# Minibinder variants against an acyl carrier protein

The target was an acyl carrier protein from Marinoscillum sp.

Target sequence: MITTAEIESLIKEMISKETGIRLTDMSSQSSFHQLGLDSVNSLFLLGDLEDALNLDIDPLSLYDNPTIESFSAYINDLQNARI

Starting binder sequence: NDDDEDEIVFNPDAVATRRRIFSLSKKWVSGAYRRLKRKGKSEAVIEKLDDIIVDPFDDLKSAYEKGKSVKKVERLAGKVIDILLDFVKQN

Modelled complex:
């Protein structure tokens, strides 16, 4: 189990790998839309997070929680509910 | 280009990537239906989603089954996801 801050760092790293956006150009308050994530980027981000965290994540939750900080908090809550 | 997207590709990395895209896309489709049902949407709303998603999803499935390029499968998956998101946002 990892902290919300660690989840944020993981998400930023995955976005950087997929899009080339520098880690230093993202903040917790960045929205996925503002970062320019398209549907394919979102598809891989979600799949990679599920694999890394061994979670089953509702794909549409990314759009309910559209910023790095809000989505990370959601994932942390999801992680805690599974324990 | 579109010409590259139609090329048949059988190398192991491309096969695995296409399989992953298709598997994840199926999960997005299922997720959209679950969300609408969880929100208590009528059968009429569910049927509207069926009407708009069947052809784009069949295109994706066909490209996947025929071993089309990763680029083509990605583009078709993106279309499916865009339709799902637009529909869920409106319903």
């Amino acid at each position: 189990m990892i902290t919300t801050a660690e989840i944020e760092s993981l998400i930023k790293e995955m976005i950087s790998k997929e899009t080339g956006i520098r880690l230093t150009d993202m903040s917790s308050q960045s929205s996925f839309h503002q970062l320019g994530l398209d549907s394919v980027n979102s598809l891989f981000l979600l799949g990679d997070l599920e694999d890394a965290l061994n979670l089953d994540i509702d794909p549409l939750s990314l759009y309910d929680n559209p910023t790095i900080e809000s989505f990370s908090a959601y994932i942390n809550d999801l992680q805690n509910a599974r324990i | 280009n579109d010409d590259d997207e139609d090329e048949i590709v059988f190398n192991p990395d491309a096969v695995a990537t296409r399989r992953r895209i298709f598997s994840l896309s199926k999960k997005w489709v299922s997720g959209a239906y679950r969300r609408l049902k969880r929100k208590g949407k009528s059968e009429a709303v569910i049927e509207k989603l069926d009407d708009i998603i069947v052809d784009p999803f069949d295109d994706l499935k066909s490209a996947y089954e025929k071993g089309k390029s990763v680029k083509k499968v990605e583009r078709l998956a993106g279309k499916v996801i865009d339709i799902l998101l637009d529909f869920v946002k409106q319903n």

All structures and outcomes here were computed, and none was checked by experiment.

## Variant 1

With the binder substitutions Asn11 to Thr and Gly31 to Ala, predicted affinity rose sharply. Loop position 11 made no lasting contact either way. In helix 2, Gly31 had only grazed the target's Asp58 and Leu60, whereas Ala packed against its Pro59 and Leu60, and binder Trp28 left Leu60. The added methyl plausibly filled a small hydrophobic gap and steadied the helix, though it was not tested alone. This variant became the baseline.

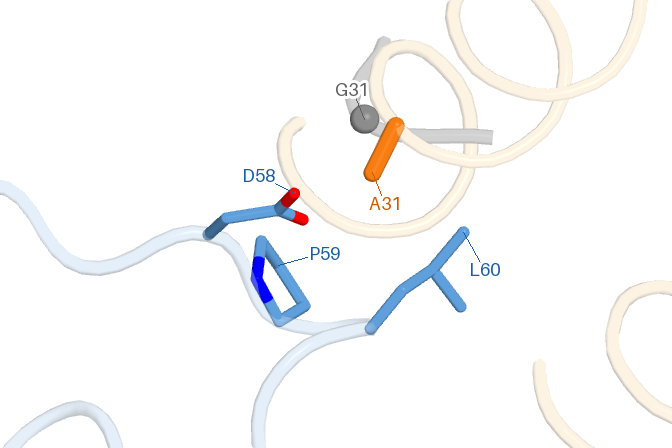
Gly31 to Ala beside target Asp58, Pro59 and Leu60, with the old side chain gray, the new one orange and target residues blue. Here and below, any dashes link polar atoms that lie close in one sampled model; a bond that most other predictions lack is treated as absent in the text.

## Variant 2

The variant with Lys48 to Ala and Glu74 to Lys was predicted to bind less strongly than the baseline. Binder position 48, in helix 3, made no lasting contact before or after. In helix 4, Lys74 lay against target Val40 and Phe44 as Glu had, and binder Arg35 gained a salt bridge to target Asp58. These contacts did not explain the decline, and neither substitution was kept.

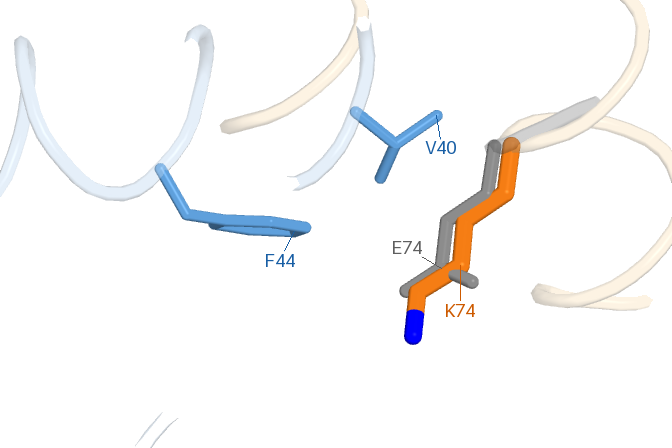
Glu74 to Lys with target Val40 and Phe44.

## Variant 3

In predicted binding, the variant with Ser25 to Ala and Glu74 to Lys was greatly impaired. Position 25, in helix 2, only brushed target Leu43 either way, and Lys74 again kept the existing packing. Binder Arg35 again reached target Asp58, but Trp28 lost target Leu43, perhaps loosening the hydrophobic center of the interface. The baseline stood.

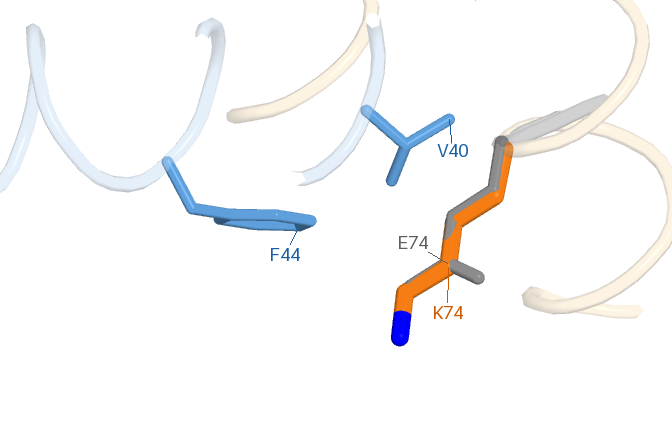
Glu74 to Lys near target Val40 and Phe44.

## Variant 4

Trp28 to Tyr with Ala77 to Asp was predicted to be strongly affinity-reducing. No reliable bound arrangement emerged, so new contacts could not be read. In the baseline, Trp28 in helix 2 covered target Ser42, Leu43, Pro59 and Tyr63, while Ala77 in helix 4 skimmed Leu43. A smaller ring, a charge beside that leucine, or both could have been responsible. Both were discarded.

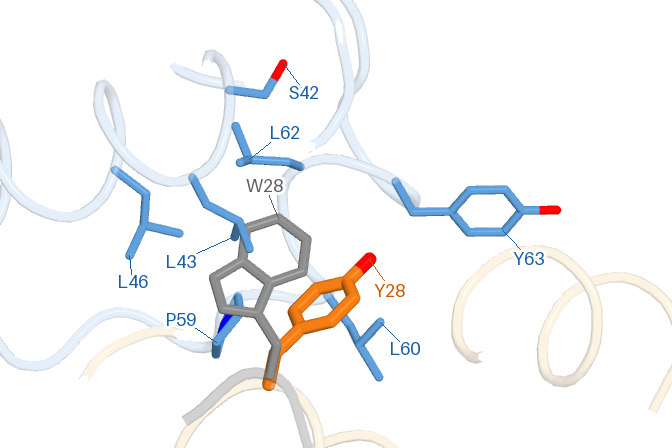
Trp28 to Tyr with target Ser42, Leu43, Leu46, Pro59, Leu60, Leu62 and Tyr63.

## Variant 5

Trp28 to Phe with Arg35 to Ser destabilized the modelled complex. Phe28 held target Leu43 and Pro59 and added Leu46, but lost Ser42 and Tyr63. Further along helix 2, Arg35 had packed on target Leu60 and paired with Asp64; Ser merely grazed Leu60. Binder Lys27 gained a hydrogen bond to the backbone of target Ile57, apparently too little to offset the shorter side chains. The baseline was retained.

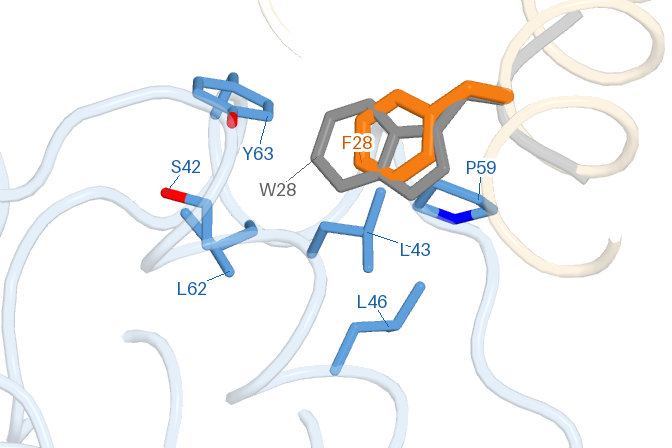
Trp28 to Phe with target Ser42, Leu43, Leu46, Pro59, Leu62 and Tyr63.

## Variant 6

As a result of Arg20 to Lys and Glu74 to Ile, computed affinity fell steeply. In helix 2, Lys20 preserved the salt bridges to target Asp48 and Asp51 but lost arginine's packing and backbone hydrogen bond at Gly47, suggesting that charge alone was insufficient. Ile74 kept target Val40 but not Phe44. Binder Trp28 lost target Leu43, while Lys27 reached the target's Ile57 backbone and Lys89 its Tyr63. Neither substitution was adopted.

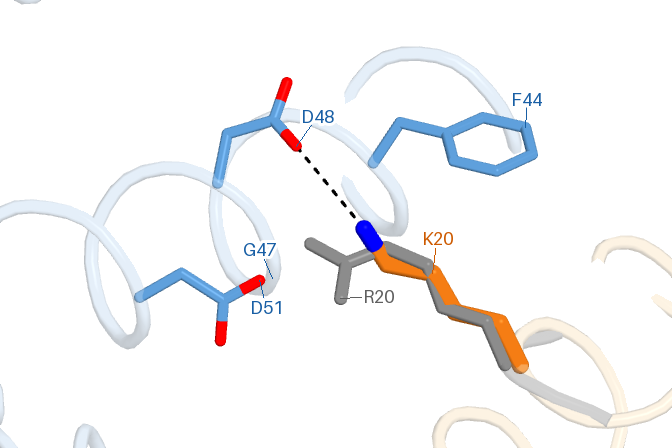
Arg20 to Lys with target Phe44, Gly47, Asp48 and Asp51.

## Variant 7

The variant with Arg35 to Asn and Glu74 to Phe was expected to bind far less strongly. Neutral Asn35 still rested on target Leu60 but lacked the salt bridge to Asp64, a possible cost on this acidic surface. Phe74 met the same target residues as Glu, Val40 and Phe44, and binder Trp28 lost target Ser42. The baseline stayed.

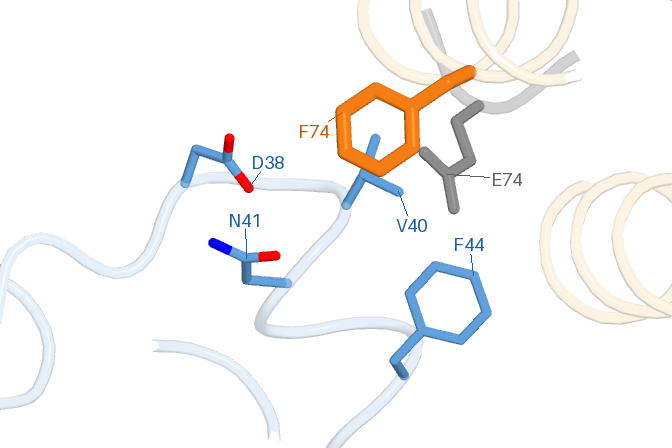
Glu74 to Phe with target Asp38, Val40, Asn41 and Phe44.

## Variant 8

Binding-wise, the variant with Ala77 to Ser and Asp82 to Glu was predicted to be impaired. Ser77, like Ala, only skimmed target Leu43. Also in helix 4, Asp82 had hydrogen-bonded to target Ser39, which Glu only grazed; the extra methylene may have misplaced the carboxylate. Binder Trp28 also lost target Leu43. The pair was dropped.

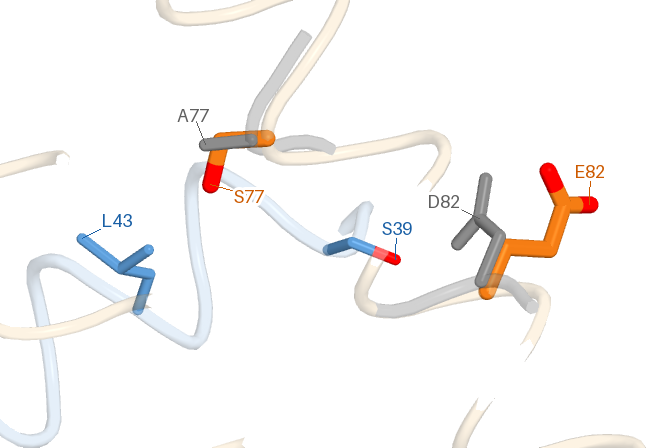
Asp82 to Glu and Ala77 to Ser with target Ser39 and Leu43.

## Variant 9

Ala31 to Gly with Arg35 to Tyr was computed to be affinity-reducing. Gly31 gave up alanine's packing on target Pro59 and Leu60. Tyr35 lay against target Leu60, Tyr63 and Asp64, replacing the Asp64 salt bridge with a hydrogen bond. Binder Trp28, Arg38 and Val88 gained target Leu62, Asp58 and Tyr63, respectively. This broader contact seemingly did not compensate for the missing methyl, charge or both, and the baseline remained.

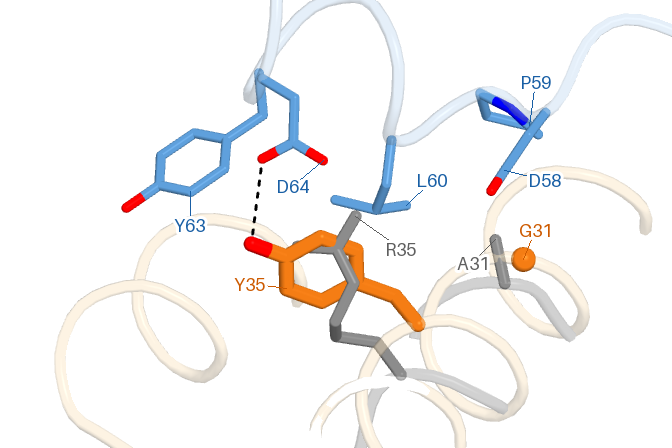
Arg35 to Tyr and Ala31 to Gly with target Asp58, Pro59, Leu60, Tyr63 and Asp64.

## Variant 10

Thr17 to Leu with Leu85 to Val stabilized the modelled complex. Thr17, in helix 2, had made no lasting contact, whereas Leu packed against target Phe44. In helix 4, Val85 retained leucine's contact with target Tyr63. Extra hydrophobic cover for Phe44 was the likelier explanation, although the substitutions were not separated. Both entered the new baseline.

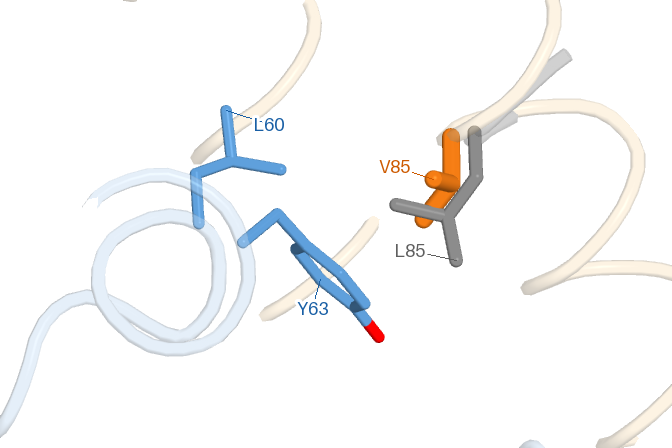
Leu85 to Val with target Leu60 and Tyr63.

## Variant 11

Following Ile21 to Met and Lys27 to Val, predicted affinity dropped sharply. In helix 2, Met21 packed on target Phe44 as Ile had. Lys27 had formed salt bridges to target Glu50 and Asp56, while short, uncharged Val engaged nothing, a likely cost. Binder Trp28's hydrogen bond to target Tyr63, present in this baseline, gave way to packing, and Ala31 lost target Leu60. Despite binder Arg20 gaining target Phe44 and Arg35 gaining Asp58, the variant was set aside.

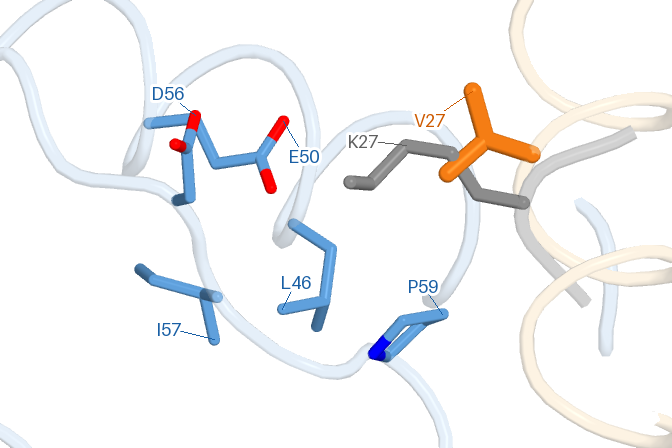
Lys27 to Val with target Leu46, Glu50, Asp56, Ile57 and Pro59.

## Variant 12

The variant with Trp28 to Phe and Glu74 to Ala was predicted to bind less strongly. Phe28 kept target Leu46 and Pro59 but lost Ser42, Leu43 and the Tyr63 hydrogen bond, consistent with a smaller ring lacking the indole NH. Ala74 touched target Val40, as Glu did in this baseline, and binder Arg35 gained target Asp58. Neither substitution was kept.

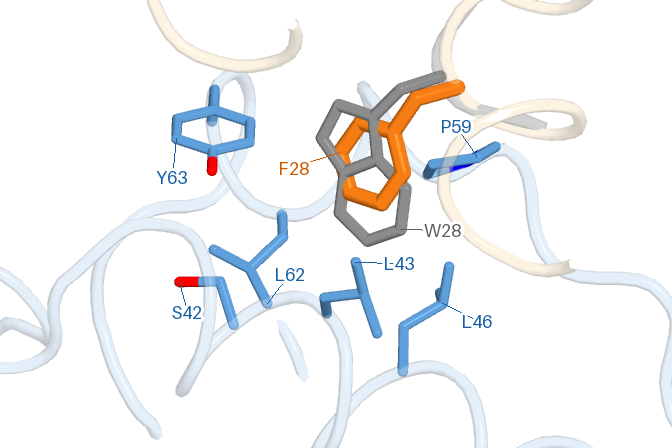
Trp28 to Phe among target Ser42, Leu43, Leu46, Pro59, Leu62 and Tyr63.

## Variant 13

Modelled binding of the variant with Trp28 to Ile and Gly78 to Tyr was severely impaired. Ile28 packed on target Leu43, Pro59 and Leu60 but gave up Ser42, Leu46 and Tyr63. In helix 4, Gly78 had grazed target Ser39 and Val40; Tyr pressed against Ser39. Binder Leu24 shifted from target Gly47 to Phe44, while Arg20 gained Phe44 and Arg35 gained Asp58. Less bulk at one site and more at the other may have reseated the helices. The baseline stood.

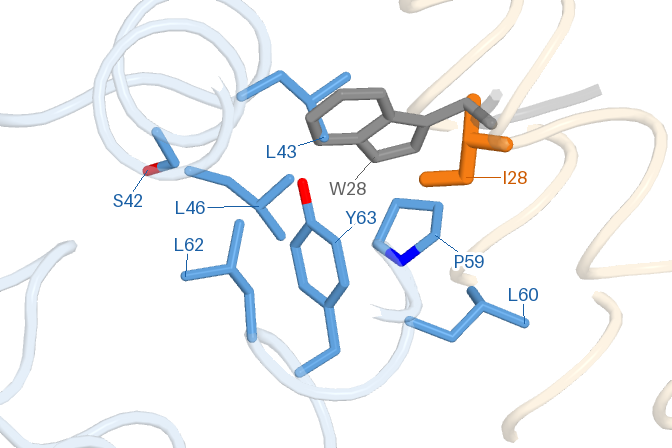
Trp28 to Ile with target Ser42, Leu43, Leu46, Pro59, Leu60, Leu62 and Tyr63.

## Variant 14

Arg20 to Lys with Ala31 to Gly was predicted to be strongly affinity-reducing. Lys20 again kept the salt bridges but lost target Gly47, and Gly31 only brushed target Leu60. Binder Trp28 packed on target Leu60 and Tyr63 but lost its hydrogen bond. Both substitutions removed close contacts, so either could have contributed. They were discarded.

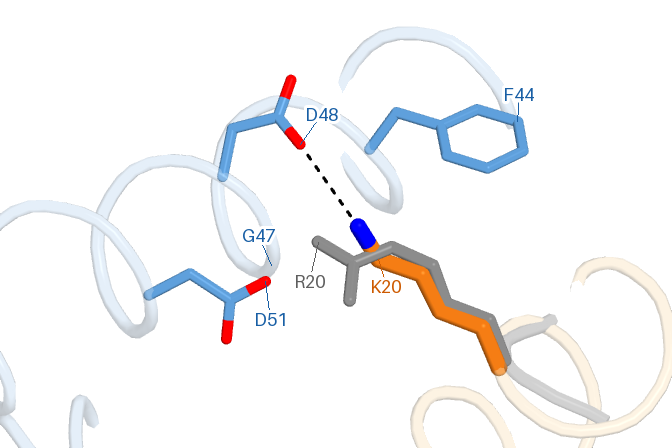
Arg20 to Lys beside target Phe44, Gly47, Asp48 and Asp51.

## Variant 15

Lys27 to Thr with Arg35 to His greatly destabilized the computed complex. Thr27 lost target Glu50 and Asp56, and His35 kept Leu60 without pairing with Asp64. Binder Trp28 traded its hydrogen bond to target Tyr63 for packing, and Ala31 lost Leu60. Removing these long cationic side chains probably weakened the match to the target's acidic residues. The baseline was retained.

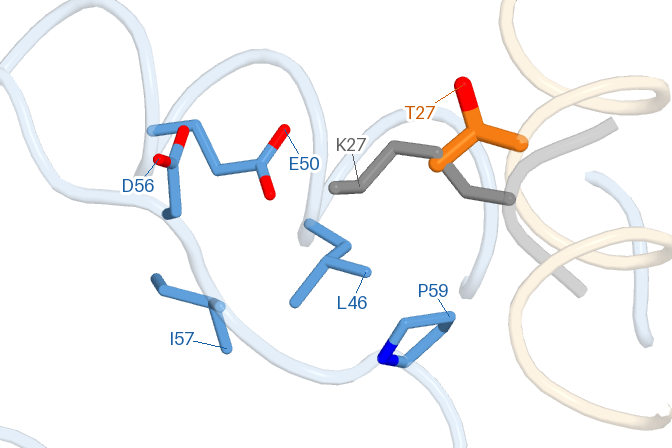
Lys27 to Thr with target Leu46, Glu50, Asp56, Ile57 and Pro59.

## Variant 16

As a result of Ala31 to Ile and Glu74 to Asn, predicted affinity decreased steeply. No dependable binding geometry was found. Branched Ile may have been too large for alanine's place against target Pro59 and Leu60, but its effect could not be separated from replacing Glu74 beside target Val40. Neither was carried forward.

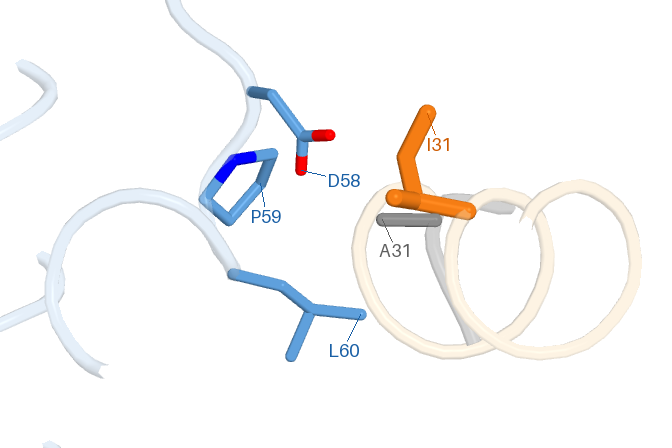
Ala31 to Ile with target Asp58, Pro59 and Leu60.

## Best design and target preferences

Variant 10 was best overall, carrying Asn11 to Thr, Thr17 to Leu, Gly31 to Ala and Leu85 to Val. It was predicted to bind far better than the start, with a confidently modelled interface.

Final binder sequence: NDDDEDEIVFTPDAVALRRRIFSLSKKWVSAAYRRLKRKGKSEAVIEKLDDIIVDPFDDLKSAYEKGKSVKKVERLAGKVIDILVDFVKQN

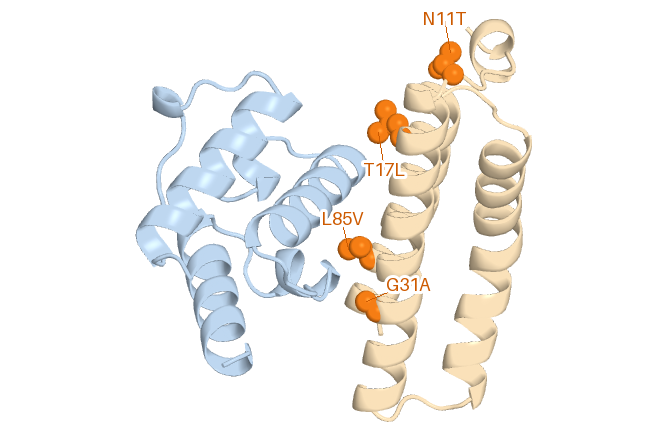
The final complex, with the target pale blue, the binder pale orange and side chains differing from the start as orange spheres.

The predictions favored a hydrophobic center flanked by long cationic side chains, although substitutions always came in pairs, leaving individual roles inferred. On binder helix 2, Leu17 and Ile21 covered target Phe44, and Leu24 met Leu43 and Gly47. Binder Trp28 spanned target Ser42, Leu43, Leu46 and Pro59 and hydrogen-bonded to Tyr63, while Ala31 fitted against Pro59 and Leu60. Around them, binder Arg20 engaged target Gly47, Asp48 and Asp51, Lys27 paired with Glu50 and Asp56, and Arg35 with Asp64.

On helix 4, the favored design set Ile81 against target Ser39 and Leu43, Val85 against Tyr63, and the short Asp82 within hydrogen-bonding reach of Ser39. Every variant replacing binder Glu74 fared worse, for reasons its packing on target Val40 did not reveal. The predictions argued against shrinking Trp28, using Gly or a bulky residue at 31, swapping Arg20 for Lys, or removing the positive charge at 27 or 35, and more tentatively against polar residues at 77 and bulk at 78.